# Fitting a nanobody to a Pseudomonas LytTR-type protein

A cysteine flanked by isoleucines and glutamates marks the helical surface where this nanobody meets its target, an HTH LytTR-type domain-containing protein from Pseudomonas. All structures and outcomes here are computed predictions, untested by experiment.

Target sequence: MKASEELHADYIQSTYRRKVVRVLIEDISHFKAEQKYVVVYHDGGELLLNTPLIEIECIYADRVVRAHRNALVMHERLQSFRHPNEYRGVLAAVHVAGQAEPIDVSRRYTPSVRKAVEQAIAKRAQAGETP

Starting nanobody: QVQLQESGGGLVQAGGSLRLSCAASGGTISSYMMGWFRQAPGKEREFVAASFRNGGRTYYADSVRGRFTISRDNAKNTVYLEMNSLKPEDTAVYYCAAVQESSGGSDDGDYKKFWGQGTQVTVSS

Numbering runs sequentially along each chain, without an antibody scheme. Each step mutates the nanobody and is compared with the reference, the best design so far.

## CDR3 and CDR2 contacts

Nanobody Lys113, in CDR3, hydrogen-bonds to the backbone of target Ala61. What does Lys113→Asp do?

Result: Computed binding goes down, and the variant cannot be placed reliably on the target. Aspartate probably fails to replace lysine as a hydrogen-bond donor, and its charge may suit this acidic surface poorly.

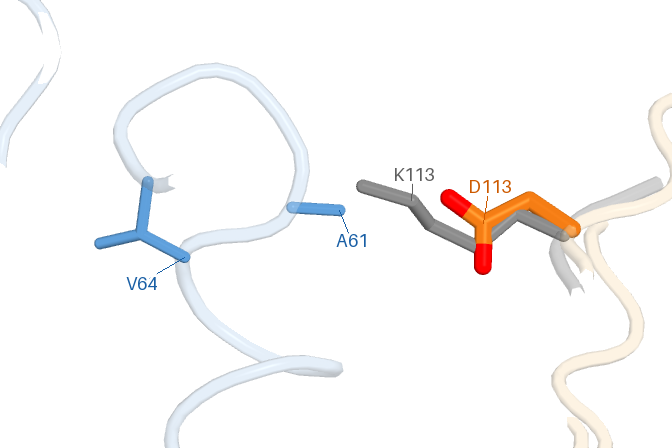
Lys113→Asp overlaid on the earlier pose, with the old side chain gray, the new one orange and target Ala61 and Val64 blue. In every panel, a dashed line is a polar contact in that particular model; the discussion ignores those that don't recur across predictions.

In CDR2, Phe52 rests against target Glu55, Cys58 and Ile59. How does Phe52→Trp fare?

Result: The variant ranks lower, and its position is uncertain. The larger ring may be hard to fit against the helix.

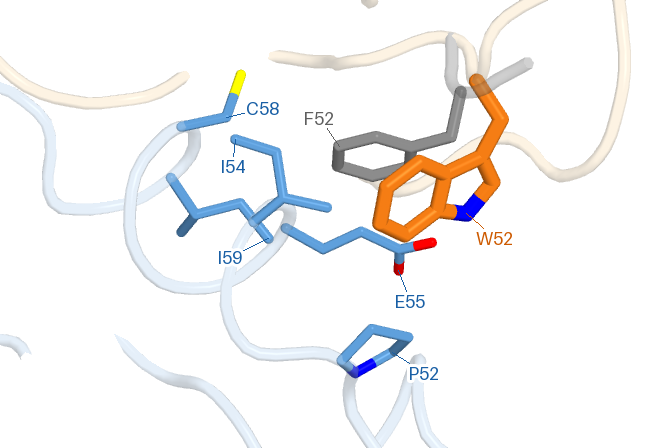
Phe52→Trp overlaid on the earlier pose, beside target Glu55, Cys58 and Ile59.

Arg57, also in CDR2, forms a salt bridge with target Glu55. What follows from Arg57→Ile?

Result: This is a predicted loss, with no dependable model of the complex. A likely reason is that isoleucine offers the glutamate no polar partner.

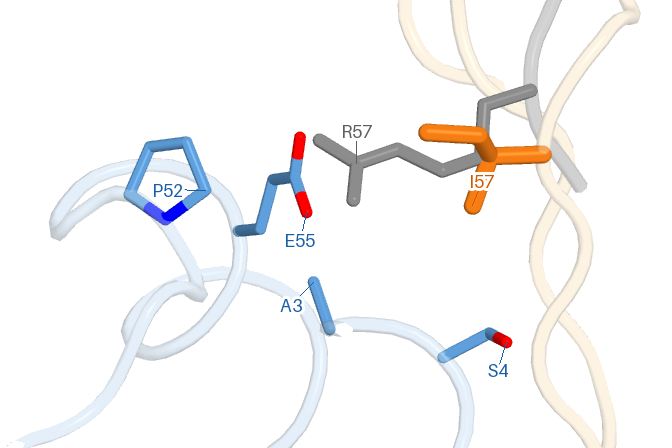
Arg57→Ile near target Ala3, Ser4, Pro52 and Glu55.

What if the same ring and salt-bridging side chain change together, as Phe52→Ile + Arg57→Gln?

Result: The nanobody is predicted to bind more weakly, so the starting design remains the reference. No trustworthy arrangement emerges to explain the loss, and neither mutation can be blamed alone.

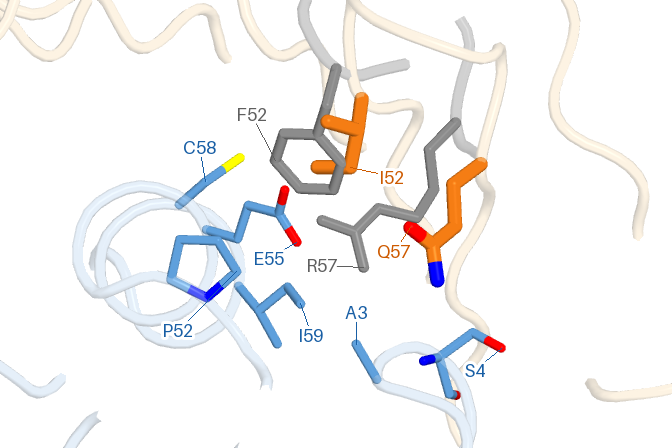
Phe52→Ile + Arg57→Gln with target Pro52, Glu55, Cys58 and Ile59.

## The CDR3 edge

Lys112 in CDR3 has no lasting contact with the target. Does Lys112→His matter?

Result: It brings a predicted gain and becomes the reference. His112 hydrogen-bonds to target Glu57 and lies against Tyr109, suggesting that a compact polar ring suits this spot. Nanobody Met33, Val99 and Lys113 also gain packing against target Cys58, Glu57 and Ala61, respectively.

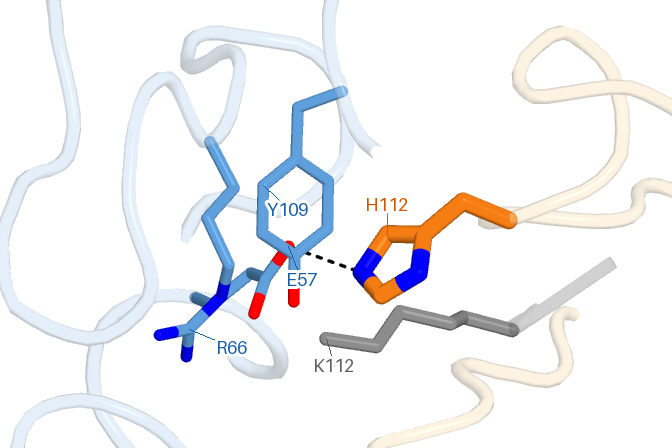
Lys112→His among target Glu57, Arg66 and Tyr109.

## Around the target helix

Met33 in CDR1 now touches target Ile54 and Cys58, while nanobody Arg57 still pairs with target Glu55. How does Met33→Val + Arg57→Asn compare?

Result: Computed binding goes up, and both mutations are carried forward. Val33 keeps methionine's partners, Asn57 only grazes target Glu55, and nanobody Phe52 loses contact with target Cys58. These contacts do not explain the gain, and the credit cannot be divided.

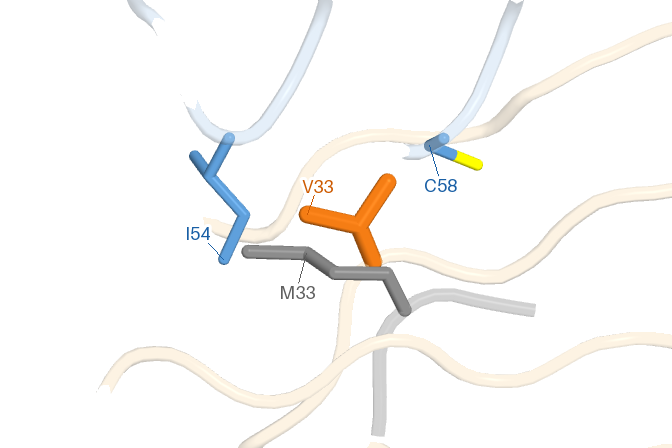
Met33→Val against target Ile54 and Cys58.

Nanobody Phe52 still leans on target Glu55 and Ile59. What happens with Phe52→Gly?

Result: The design is predicted to bind far more tightly and becomes the reference. Gly52 hardly reaches the target, but nanobody Val33 now packs against target Glu55, and Asn57 hydrogen-bonds to that glutamate. Nanobody Tyr59 trades contact with target Leu7 for Thr51. Removing the ring plausibly lets its neighbors settle against the helix.

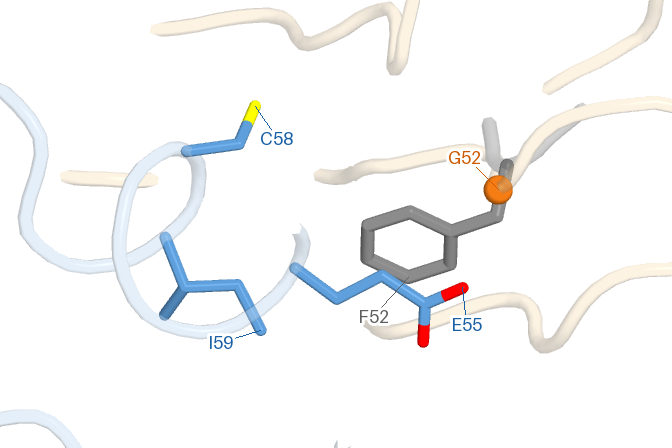
Phe52→Gly beside target Glu55, Cys58 and Ile59.

Tyr59 in CDR2 contacts target Ala3, Ser4, Thr51, Glu55 and Ile59 and hydrogen-bonds to Glu55; Tyr111 in CDR3 has no regular target partner. What comes of Tyr59→Gln + Tyr111→Arg?

Result: A large predicted loss follows, leaving the binding arrangement unresolved. Losing Tyr59's broad aromatic surface is the likelier cause, though Arg111 may contribute.

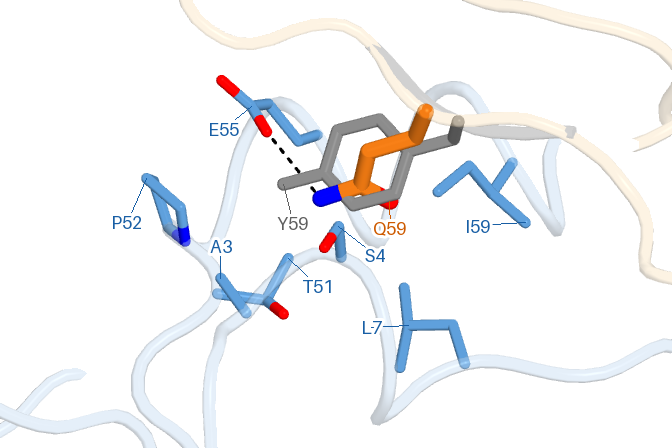
Tyr59→Gln with target Ala3, Ser4, Thr51, Glu55 and Ile59.

Nanobody Val33 touches target Ile54, Glu55 and Cys58, and CDR3's Val99 touches target Ile54, Glu57 and Cys58. Where does Val33→Pro + Val99→Ala rank?

Result: It ranks far lower. Pro33 keeps the same partners, but Ala99 misses target Glu57 and nanobody Asn57 loses its hydrogen bond. New framework contacts, Phe37 with target Ile59 and a salt bridge from Glu44 to target Lys123, do not compensate. Proline may strain CDR1, or alanine may leave a gap.

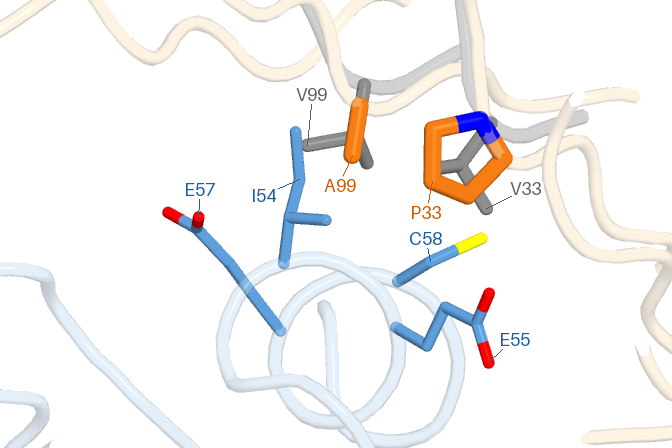
Val33→Pro + Val99→Ala facing target Ile54, Glu55, Glu57 and Cys58.

The reference keeps Val33 on the helix, and the backbone of Gly105 in CDR3 hydrogen-bonds to target Arg108. What is the effect of Val33→Leu + Gly105→Val?

Result: The pair is predicted to destabilize the complex greatly. Leu33 meets the same residues as valine, while Val105 lies against target Arg108 without the hydrogen bond. Crowding at position 33 or the missing bond could be responsible.

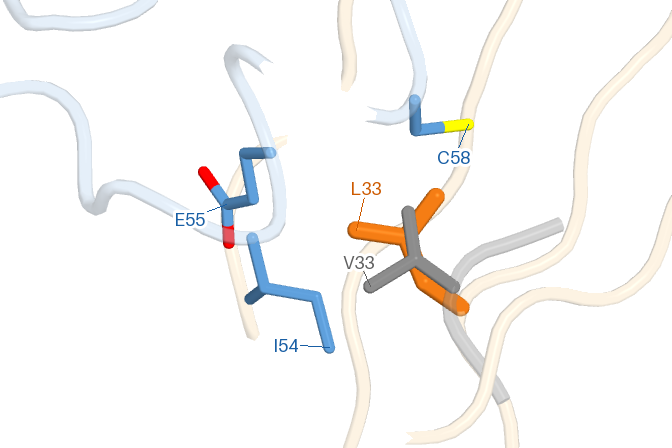
Val33→Leu against target Ile54, Glu55 and Cys58.

## Polar contacts and neighboring loop positions

Nanobody Lys113 now rests on target Glu57 and hydrogen-bonds to the backbones of Ala61 and Val64. What does Lys113→Arg change?

Result: Computed binding stays about level, and lysine is retained. Arginine preserves those interactions, adding packing against target Val64 and a salt bridge with Glu57. Either long, positive side chain seems adequate.

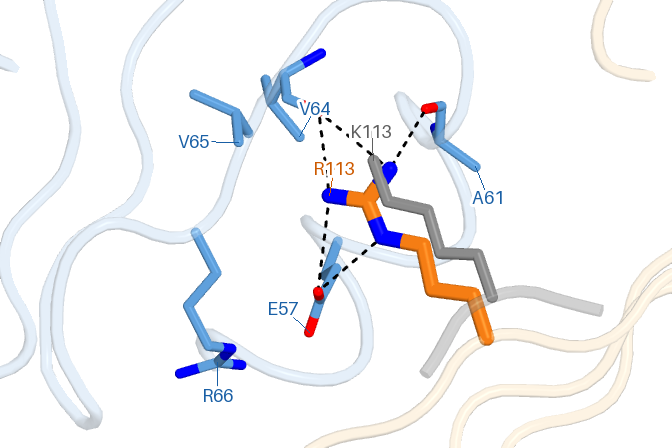
Lys113→Arg near target Glu57, Ala61 and Val64.

Nanobody Tyr59 both packs and hydrogen-bonds at target Glu55, whereas Tyr111 lacks a steady partner. How does Tyr59→Phe + Tyr111→Phe perform?

Result: It ranks about the same and is not adopted. Phe59 loses the hydrogen bond and target Ala3 but keeps its other packing. Nanobody Asn57 adds packing and a backbone hydrogen bond to target Glu55, Ser102 reaches target Tyr109, and Phe37 leaves target Ala61. The ring at position 59 appears to matter more than its hydroxyl.

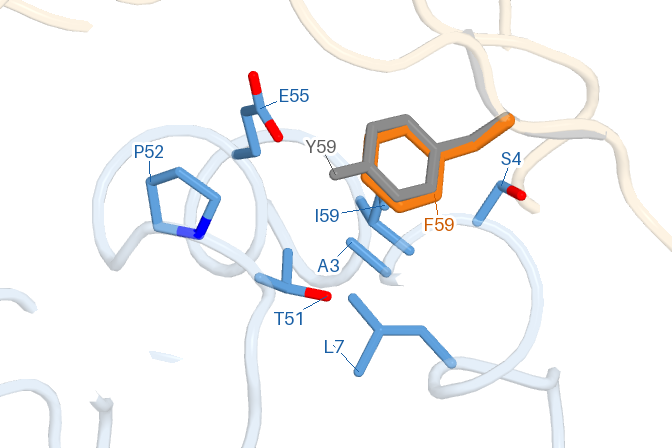
Tyr59→Phe with target Ala3, Ser4, Thr51, Glu55 and Ile59.

Met34 in CDR1 only brushes target Cys58. What about Met34→Leu?

Result: Predicted binding is essentially unchanged, and the reference stands. Leucine's contact is just as marginal, which probably explains the indifference.

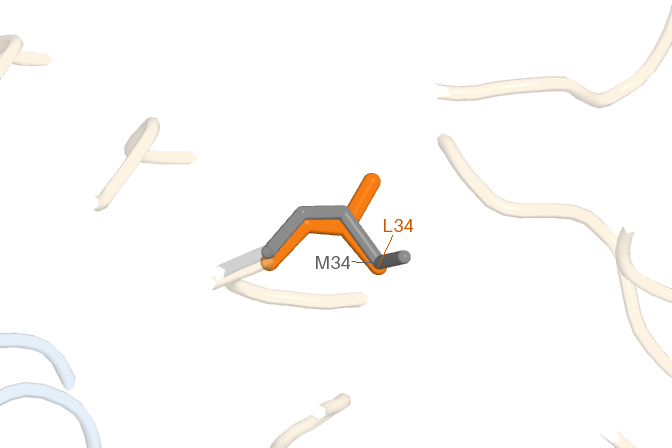
Met34→Leu, with no target residue close enough to draw.

Gly56 in CDR2 makes glancing contact with target Glu55. How does the complex respond to Gly56→Arg?

Result: There is no clear predicted gain or loss, so glycine stays. Arginine finds no lasting partner; a nearby opposite charge apparently does not guarantee a salt bridge.

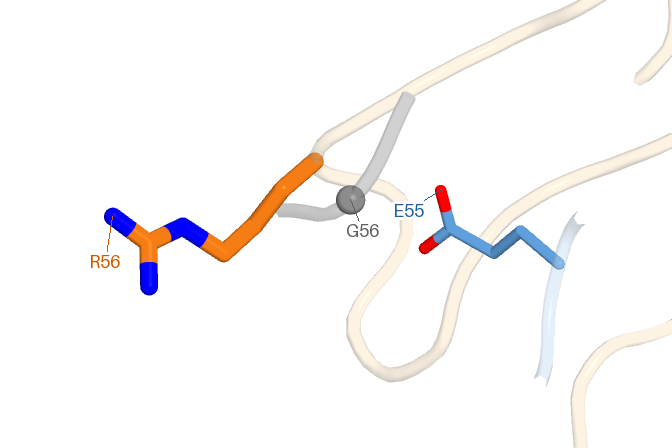
Gly56→Arg near target Glu55.

Nanobody Val33 sits against target Ile54, Glu55 and Cys58, and Asn57 hydrogen-bonds to that glutamate. What does Val33→Leu + Asn57→Arg yield?

Result: Computed binding falls sharply. Yet Leu33 keeps valine's partners, and Arg57 forms a salt bridge with target Glu55 while touching Ala3 and Pro52. Both variants carrying Leu33 rank far lower, hinting at a poor fit, but neither isolates it.

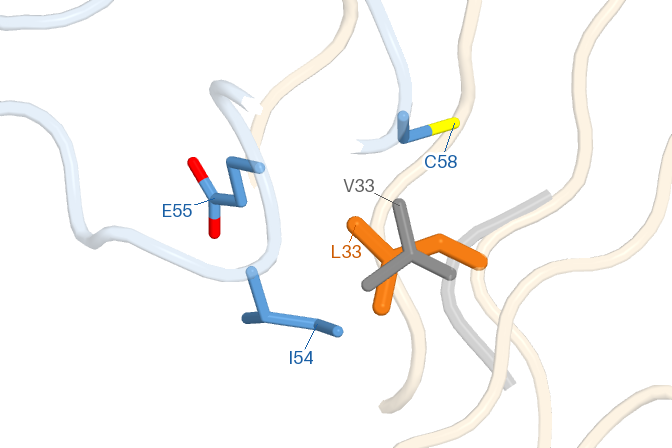
Val33→Leu beside target Ile54, Glu55 and Cys58.

Asp110 in CDR3 makes no persistent target contact. Where does Asp110→Ser leave the design?

Result: Its rank is about the same, and the reference is kept. Serine also finds no steady partner, suggesting that this position contributes little.

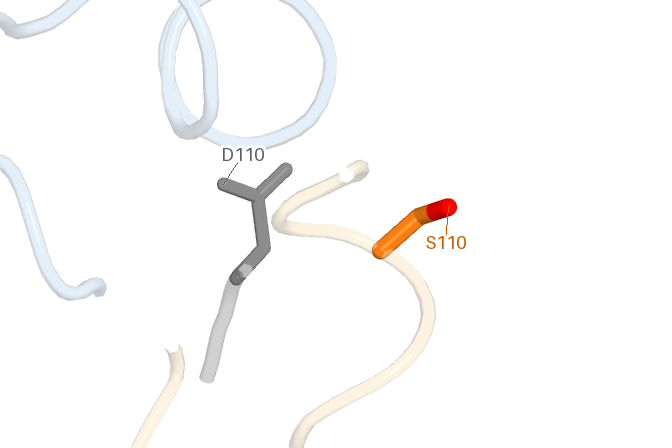
Asp110→Ser, with the old nanobody overlaid on the new pose and no target residue near enough to draw.

## The whole interface

The best design carries Met33→Val + Phe52→Gly + Arg57→Asn + Lys112→His. It ranks far higher than the start, and its interface is predicted with confidence.

Final nanobody: QVQLQESGGGLVQAGGSLRLSCAASGGTISSYVMGWFRQAPGKEREFVAASGRNGGNTYYADSVRGRFTISRDNAKNTVYLEMNSLKPEDTAVYYCAAVQESSGGSDDGDYHKFWGQGTQVTVSS

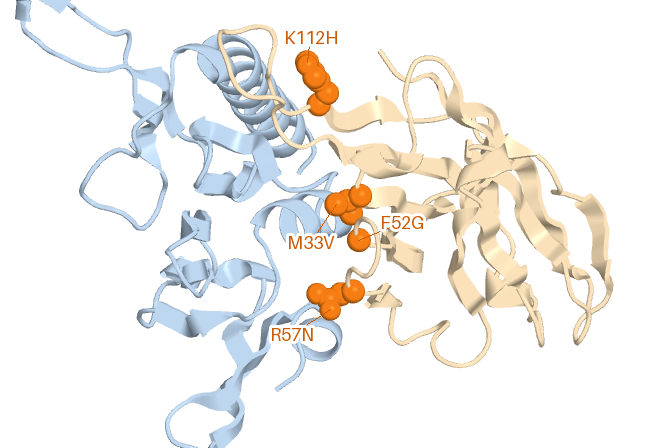
The final complex, with the target pale blue, the nanobody pale orange and side chains that differ from the start as orange spheres.

The predictions favor compact packing around target Ile54, Glu55 and Cys58: valines at nanobody positions 33 and 99, glycine at 52, a polar partner for Glu55 such as Asn57, and an aromatic ring at 59. In CDR3 they favor lysine or arginine at 113, Gly105 beside target Arg108, and histidine at 112, although its direct contacts do not persist in the final model. From the framework, Phe47 covers target Ile59, Phe37 and Trp115 meet target Ala61, and Arg45 pairs with target Asp62.

The predictions disfavor a bulky ring at nanobody position 52, aspartate at 113 and isoleucine at 57. Paired mutations also argue, less directly, against leucine or proline at 33, glutamine at 59, alanine at 99 and valine at 105.